The target was the HIRAN domain-containing protein of Dreissena polymorpha.

Target sequence: MKKIVIRNKQVVGMHHYGRRALELLSTYHVKLKPNNPYDSMAVAVFDGLRKIGTLKRDCAKAVNEISLNKGKSRYLLRPLEEPIVRNRRTGPQQTCAIAFKIDESDISMVTTTAQMHTCIYIKVMELK

Starting minibinder sequence: GKSLFEEEDELLAKRLAAKVKRRGTLKAKVSDSIRMEARYLGSGNFKVILRTEKGTFEMELNEEQFKKLVEALAALFD

Co-folded model of the target and the binder:
């Protein structure tokens, strides 16, 4: 079993859930929704059982494709920066990294897919 | 096993140290049961209070020690 870390992904929509920011020392998780007929590319961000935001649209697409749309893996999210406001209509966005576990049989496909999506950082490391 | 976000948490630790120096204080939630408060004492030293279910722990750390604590806290639930 190996893991992938994807960097430079933005979480948005926290203000819709009464938050201005994700906590920089907290660990969150994401859920893919490949079976959602209205938005199969949506990627929700959770603090425990509570949804607290979503990935920005382009980030959500990249994560779905790099993960091969496998919604059952445990996806961890670590905020890396304070939020910034680029556009008042869209609210704050916050740069994070996402890590997930992959089967060794998927490593080649996942790595190739990540490179094709011009992801800024991908690393594969052993889990012990 | 090591942190899932090893290099990322090193970067985070540097950023948090800089933020505490600039703002004077910082509160951060690690989990529902663990919270950190940090205060800059000057001269590269930090006062840190960890509030946990087992008690409150107070320490004075230099910048290197503070950054190592941040990395450990960030990775605690990986």
């Amino acid at each position: 079993m190996k893991k992938i870390v994807i960097r430079n992904k933005q979480v948005v929509g926290m203000h819709h859930y009464g938050r201005r920011a994700l906590e920089l020392l907290s660990t969150y998780h994401v859920k893919l929704k490949p079976n959602n007929p209205y938005d199969s590319m949506a990627v929700a961000v959770f603090d425990g059982l509570r949804k607290i935001g979503t990935l920005k649209r382009d980030c959500a697409k990249a994560v779905n494709e790099i993960s091969l749309n496998k919604g059952k893996s445990r996806y961890l999210l670590r905020p890396l920066e304070e939020p910034i406001v680029r556009n008042r209509r869209t609210g704050p966005q916050q740069t994070c990294a996402i890590a997930f576990k992959i089967d060794e049989s998927d490593i080649s496909m996942v790595t190739t897919t990540a490179q094709m999506h011009t992801c800024i950082y991908i690393k594969v490391m052993e889990l012990k | 096993g090591k942190s899932l976000f090893e290099e990322e948490d090193e970067l985070l630790a540097k950023r948090l140290a800089a933020k505490v120096k600039r703002r004077g204080t910082l509160k951060a939630k690690v989990s529902d049961s663990i919270r950190m408060e940090a205060r800059y004492l000057g001269s590269g030293n930090f006062k840190v209070i960890l509030r946990t279910e087992k008690g409150t722990f107070e320490m004075e750390l230099n910048e290197e020690q503070f950054k190592k604590l941040v990395e450990a806290l960030a990775a605690l639930f990986d």

All structures and binding outcomes described here came from computational prediction, and none was measured.

## Round 1: K19R

K19, in the binder's first helix, lay against target E82 and formed a salt bridge with it. K19R was predicted neither to help nor to hurt binding. Arginine made the same contacts, suggesting that the two long, positive side chains were interchangeable here. The starting design was kept.

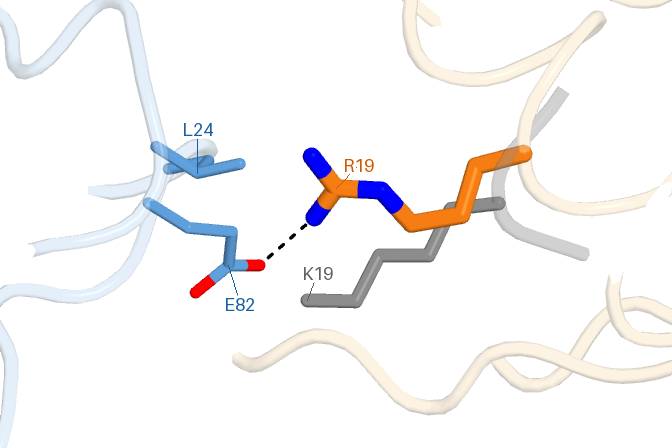
K19R near target L24 and E82, with the old side chain in gray, the new one in orange and target residues in blue. Here and below, any dashes link polar atoms that lie close in one sampled model; some don't hold up in repeat predictions, and the text doesn't count them.

## Round 2: G1L+E7D+D9H

Binder G1 had no steady contact with the target. In the first helix, E7 formed salt bridges with target R7 and K123, and D9 with target R78. The binder with G1L+E7D+D9H was predicted to match the starting design, which was kept.

L1 remained unengaged. The shorter D7 held on to K123 but exchanged R7 for a hydrogen bond to target Y121, while H9 rested against R78 without a salt bridge. Binder D78 also gained a hydrogen bond to target T27, so gains may have offset losses.

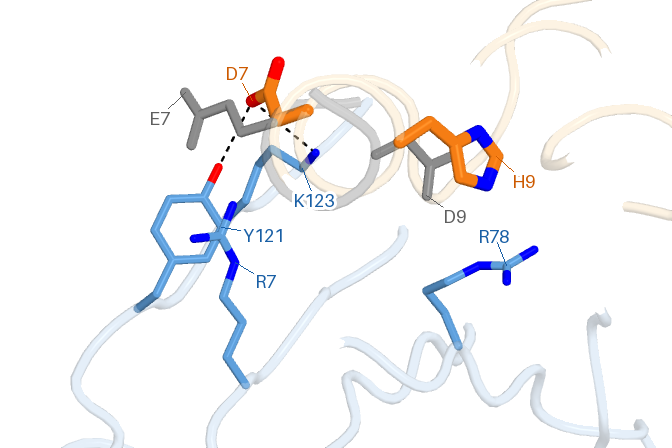
E7D and D9H with target R7, R78, Y121 and K123.

## Round 3: K27H

K27, in the binder's first strand, made no lasting contact with the target. The K27H variant's predicted affinity was maintained. Histidine found no partner either, which probably explained the indifference, and it was not adopted.

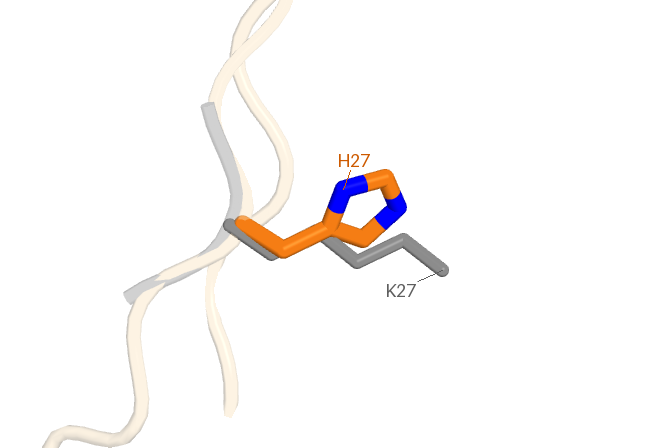
K27H, with no target residue close enough to show.

## Round 4: F5K+A74F+F77R

F5, in the binder's first helix, sat on a largely hydrophobic patch of target strands formed by V5, L76, L77, R78, A97, I98 and A99. Binder A74, in the second helix, hydrogen-bonded through its backbone to target R78, and binder F77, in the terminal loop, only grazed target R74. Applied to the starting design, F5K+A74F+F77R was predicted to disfavor binding and was discarded.

The binder shifted, and K5 gave up the patch. F74 met target L24 and L25, and R77 hydrogen-bonded to target residues 25 to 27, but both K5 and R77 placed positive charge near target R78. Lost hydrophobic contact and charge repulsion were plausible causes, although no single substitution could be blamed.

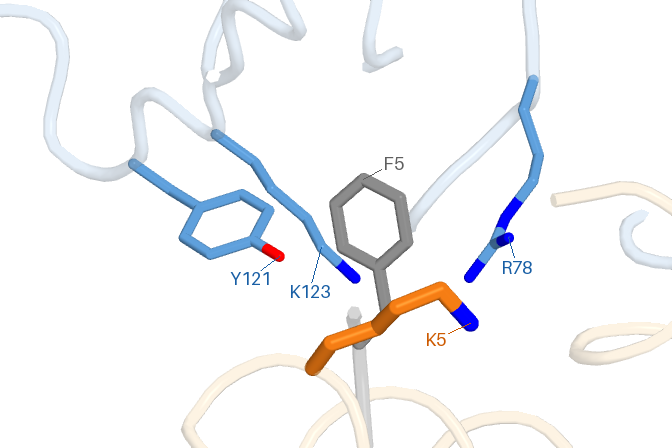
F5K with target R78, Y121 and K123, the old binder overlaid on the new pose.

## Round 5: D78E

The binder's last residue, D78, formed a salt bridge with target R78. When D78E was assessed, its predicted effect was beneficial, and the variant became the best design so far. Glutamate kept the salt bridge, while binder R15 stopped packing against target E81. The longer side chain may have reached the arginine more comfortably, but the contacts did not explain the gain.

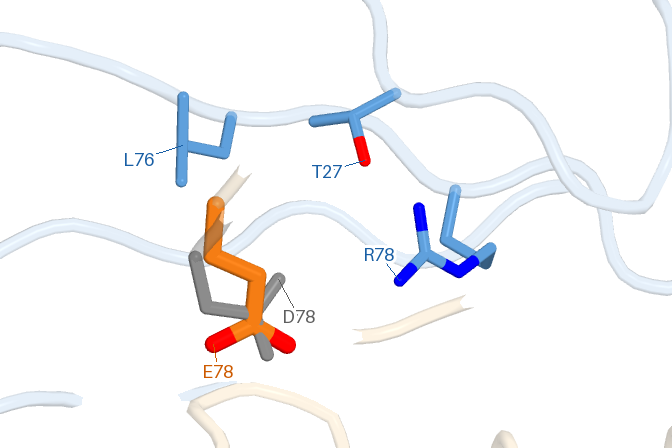
D78E with target T27, L76 and R78.

## Round 6: L4V

L4, at the start of the binder's first helix, rested on target K3 and L76. Edited by L4V, the binder was expected to bind just as strongly. The smaller valine reached only K3, and the hydrogen bond from binder S3 to K3 and the salt bridge from binder E7 to target R7 disappeared. These contacts seemed dispensable, but leucine stayed.

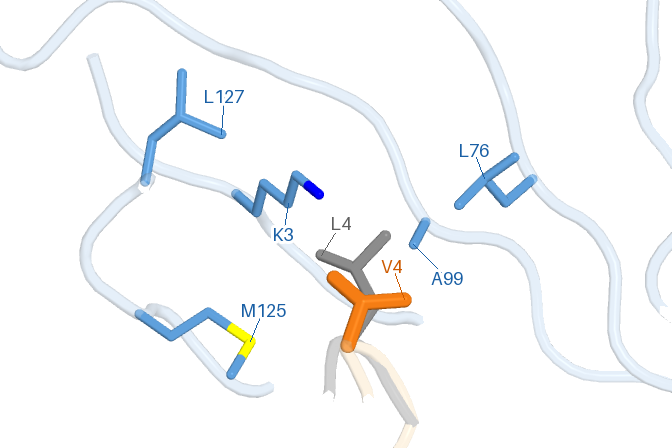
L4V with target K3, L76, A99, M125 and L127.

## Round 7: Y40F

Y40, in the binder's second strand, had no steady partner on the target. Y40F was predicted to leave binding neither better nor worse. Phenylalanine had no partner either, so the missing hydroxyl presumably meant little to the interface. Tyrosine was retained.

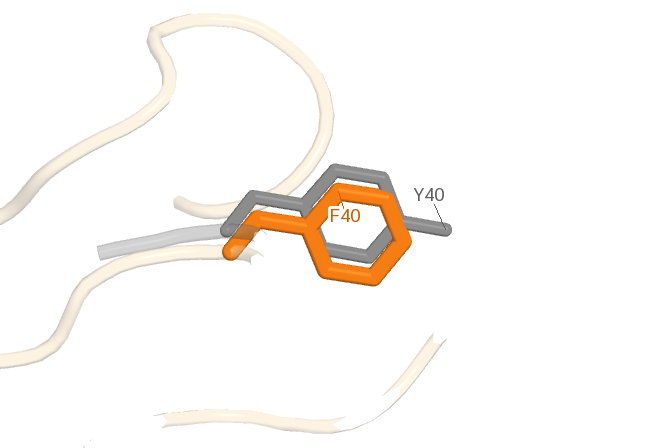
Y40F, with no target residue near enough to draw.

## Round 8: E6Q

E6 lay in the binder's first helix without consistently touching the target. The binder with E6Q was predicted to equal the best design so far. Glutamine was likewise unengaged, suggesting that the charge was unimportant here, and the substitution was not kept.

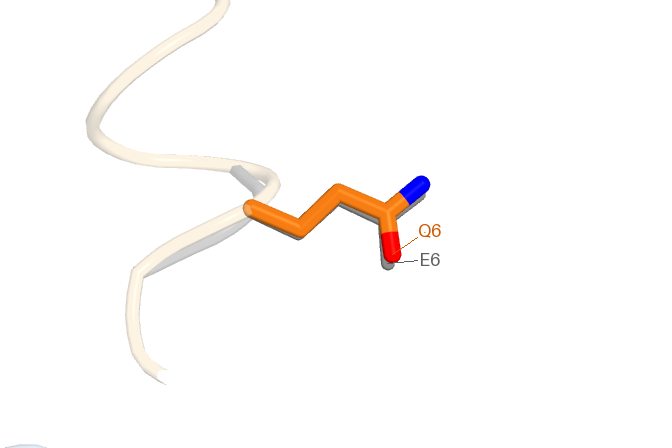
E6Q, with no target residue within drawing range.

## Round 9: A74Y

Binder A74 engaged the target through its backbone hydrogen bond to R78. The A74Y variant's predicted affinity decreased sharply, and it was rejected.

Tyrosine lay against target L24, L25 and R78 and hydrogen-bonded to the backbone of L24. However, the original bond to R78 vanished, along with binder L12's contact with L24 and binder V30's hydrogen bond to target S26. The large ring probably crowded its neighbors out of useful positions.

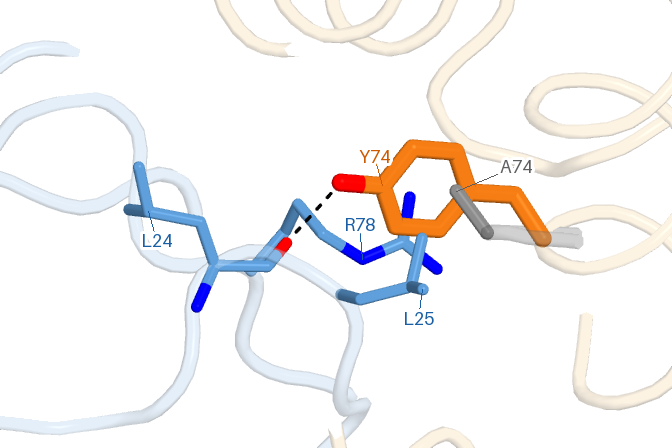
A74Y with target L24, L25 and R78.

## Round 10: A74V

The same binder alanine, with its backbone bond to target R78, was next replaced by valine. Applied to the best design so far, A74V was predicted to disfavor binding. Valine preserved the bond and added contact with target L25 and R78, so the contacts offered no clear explanation. Even modest bulk may have fitted poorly, and β-branched residues also suit helices less well than alanine, which was kept.

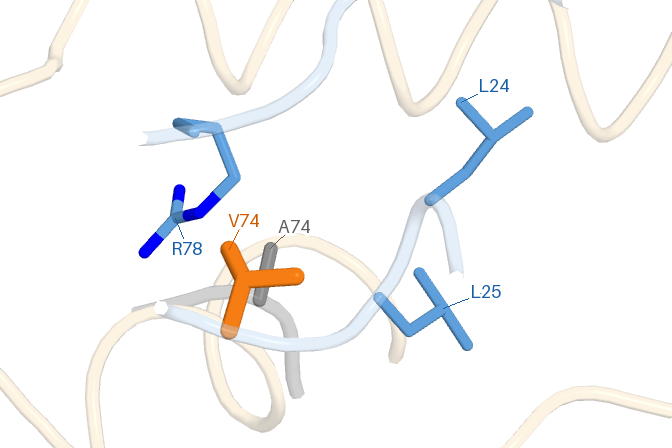
A74V with target L24, L25 and R78.

## Round 11: L4K

Binder L4, still resting on target K3 and L76, was changed to lysine. The predicted verdict on L4K was favorable, and it joined D78E in the best design so far.

The binder settled into a different pose, with K4 lying against target Y121 and hydrogen-bonding to it. Binder F5 left target L76 and L77 and gained R7, I122 and K123. Lysine offers both a hydrocarbon stem and a polar tip, which could suit a tyrosine, although the benefit may have come from the wider rearrangement.

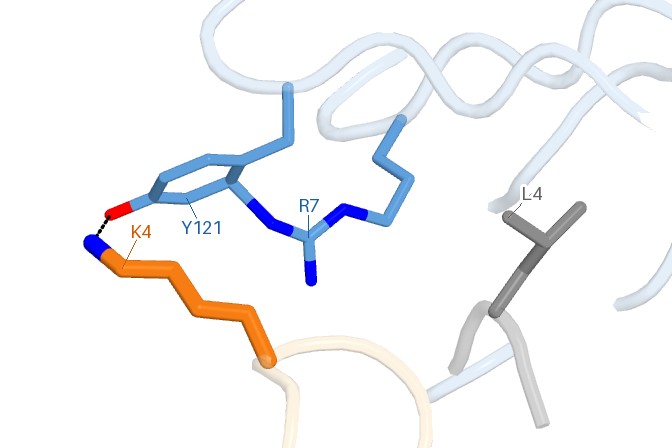
L4K with target R7 and Y121, the old binder overlaid on the new pose.

## Round 12: D9N

By this stage, binder D9 no longer had a steady contact with the target. With D9N, the binder was expected to bind as strongly as before. Asparagine made none either, so removing the charge apparently cost nothing in this design. Aspartate remained.

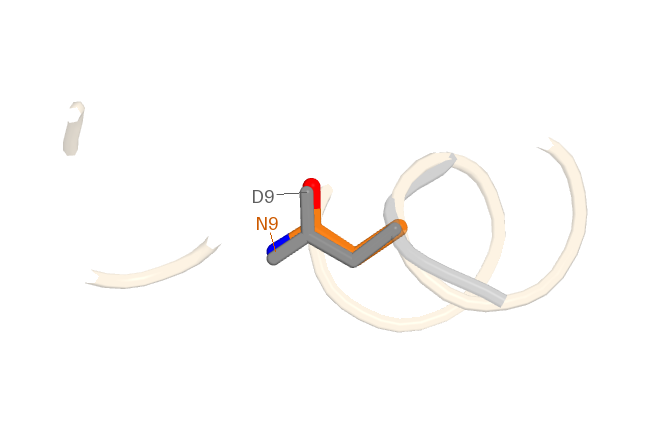
D9N, with no target residue close enough to show.

## Round 13: L16I

L16, in the binder's first helix, touched the target's loop leucines L24 and L25. L16I was predicted neither to strengthen nor to weaken binding. Isoleucine touched both leucines too, as seemed reasonable for a hydrophobic residue of equal size, and it was not carried forward.

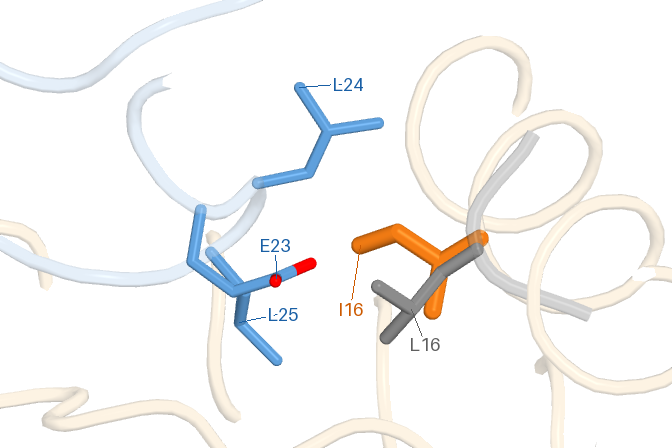
L16I with target E23, L24 and L25.

## Round 14: F77R

Binder F77 now occupied much of the patch first held by F5, contacting target V5, L76, L77, R78, A97 and A99, with a backbone hydrogen bond to target K3. The binder with F77R was predicted to underperform the best design so far and was set aside.

Arginine turned toward the target's loop, hydrogen-bonding to the backbone of L25 and S26, and brought its charge close to R78. These polar contacts probably could not make up for the vacated hydrophobic surface and the repulsion.

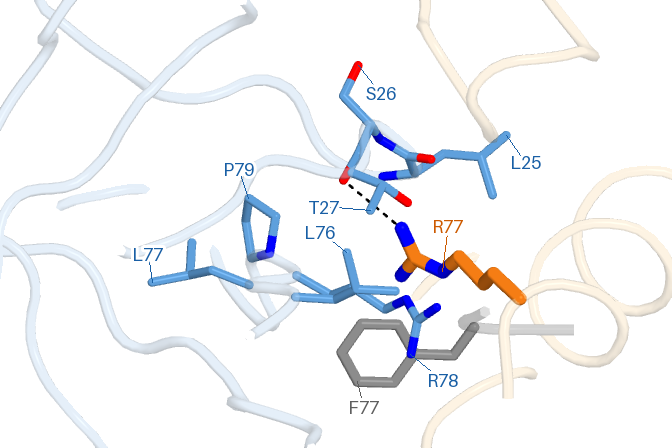
F77R with target L25, S26, T27, L76, L77, R78 and P79.

## Round 15: K4P+L16V+E58I

Binder K4 packed against and hydrogen-bonded to target Y121, L16 touched target L24 and L25, and E58, in the binder's fourth strand, had no steady target contact. The K4P+L16V+E58I variant's predicted affinity increased, making it the best design so far.

P4 stayed against Y121 without the hydrogen bond, V16 touched only L24, and I58 remained unengaged. Proline often suits the start of a helix and isoleucine a strand, while valine may have allowed a closer fit. The gain could not be assigned to any one of them.

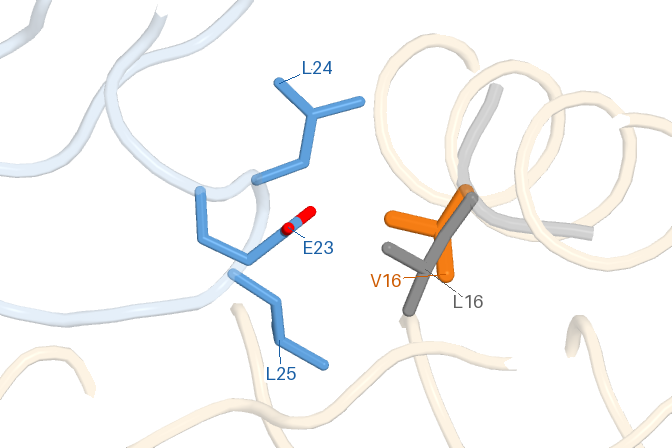
L16V with target E23, L24 and L25.

## Round 16: R15E+A74F+F77W

R15, in the binder's first helix, formed a salt bridge with target E81 and a hydrogen bond to the backbone of target L80. Binder A74 bonded to target R78, and binder F77 covered the hydrophobic patch. Applied together, R15E+A74F+F77W were predicted to disfavor binding strongly, and none was kept.

E15 lost arginine's contacts and merely brushed target L24 and E82, carrying a negative charge into an acidic loop. F74 pressed against target L25 and R78, adding bulk where tyrosine and valine had fared poorly. W77 stayed on most of the patch. Charge reversal and crowding were likely contributors, though their shares were unknown.

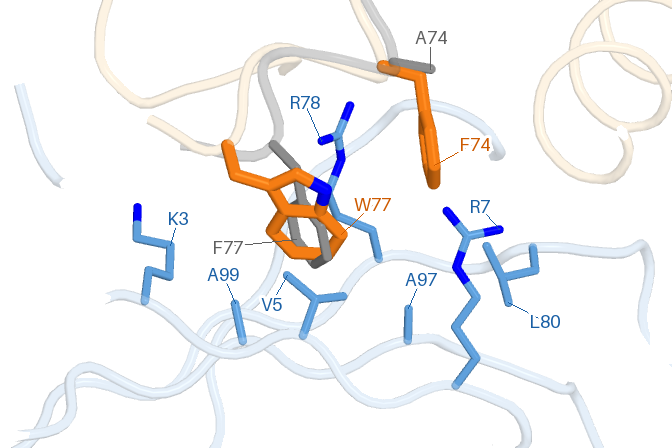
F77W and A74F with target K3, V5, R7, R78, L80, A97 and A99.

## Round 17: V16I

Binder V16 touched only L24 of the target. On assessment, V16I was predicted to be detrimental, so valine stayed. Isoleucine reached L25 as well, but target R78 lost its contact with binder L12 and a salt bridge that binder D9 had regained. The extra carbon may have disturbed the fit, which suggested that valine had contributed in round 15.

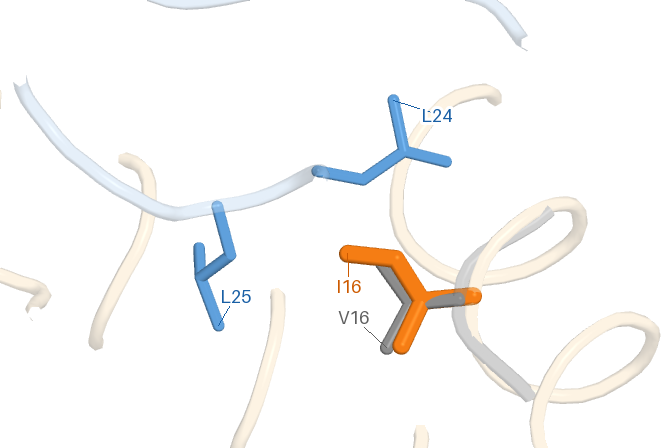
V16I with target L24 and L25.

## Round 18: P4L+V16I+K19L

Binder P4 rested on target Y121 and V16 on target L24, while K19 formed salt bridges with target E23 and E82. Edited by P4L+V16I+K19L, the binder was expected to bind about as strongly, and the best design so far stood.

The pose shifted back toward the early arrangement, with L4 on target K3 and L76, and binder F5 leaving target residues 121 to 123 for L76 and L77. I16 touched both loop leucines, and L19 lay against E82 without salt bridges. Since V16I alone had been unfavorable, its effect apparently depended on the accompanying substitutions or the pose.

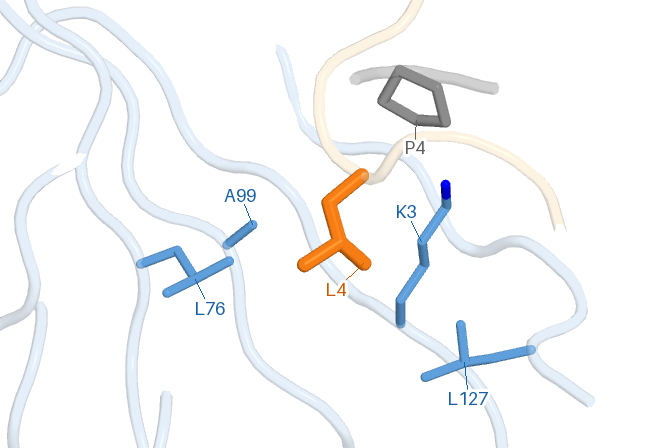
P4L with target K3, L76, A99 and L127, the old binder overlaid on the new pose.

## Round 19: K19L

Binder K19, with its salt bridges to target E23 and E82, was now replaced on its own. K19L was predicted neither to help nor to hurt binding, and lysine stayed.

Leucine settled against target L24, and binder R23 formed a salt bridge with E23, perhaps compensating. Binder D9 and L12 again lost their contacts with target R78, so those losses alone were unlikely to explain round 17.

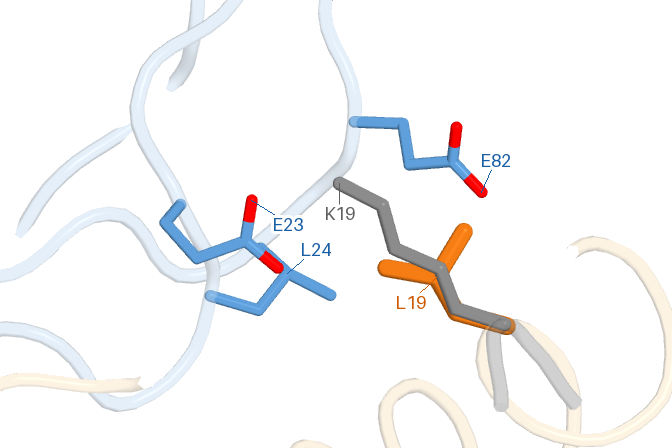
K19L with target E23, L24 and E82.

## The final design

The best design overall came from round 15 and differed from the start by L4P+L16V+E58I+D78E. It was predicted to bind far better than the starting design, and its interface was modelled with confidence.

Final sequence: GKSPFEEEDELLAKRVAAKVKRRGTLKAKVSDSIRMEARYLGSGNFKVILRTEKGTFIMELNEEQFKKLVEALAALFE

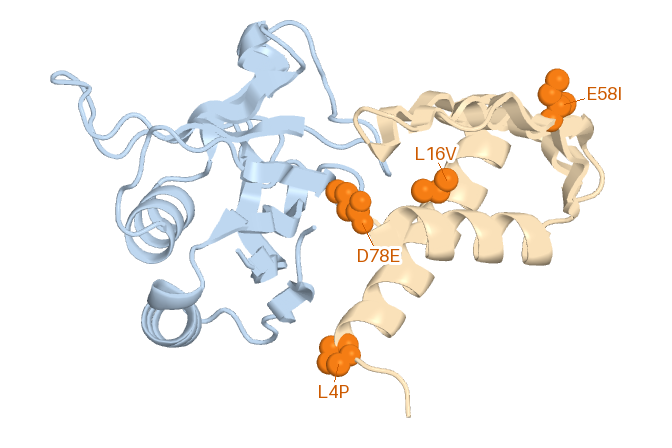
The final complex, with the target in pale blue, the binder in pale orange and side chains that differ from the start as orange spheres.

## What the predictions favored

The predictions favored hydrophobic cover on two parts of the target. On the strands, binder F77 occupied the patch around V5, L76 and A97 to A99, while binder F5 lay beside it against V5, R7 and residues 121 to 123. Position 4 did well with lysine or proline against target Y121, although leucine was workable in another pose. On the target's L24 and L25 loop, binder L12, V16, A28, V30, M36, V70 and L73 supplied nonpolar contact, and the backbone of binder K29 and V30 hydrogen-bonded to target S26 and T27. Small side chains were preferred at two positions here: alanine at 74 and, in the final pose, valine at 16.

Complementary charges surrounded these surfaces. Binder E8 and D9 met target R7 and R78, while binder R15, K19 and R22 faced the acidic E81, E82 and E23, though positions 9 and 19 tolerated uncharged residues. Glutamate was favored over aspartate at binder position 78, even though it was not among the final interface contacts.

The predictions argued against enlarging binder A74 and against trading a phenylalanine on the hydrophobic patch for a positive residue near target R78. Less certainly, they disfavored an acidic residue at binder position 15. Additional contacts alone were no assurance of better predicted binding.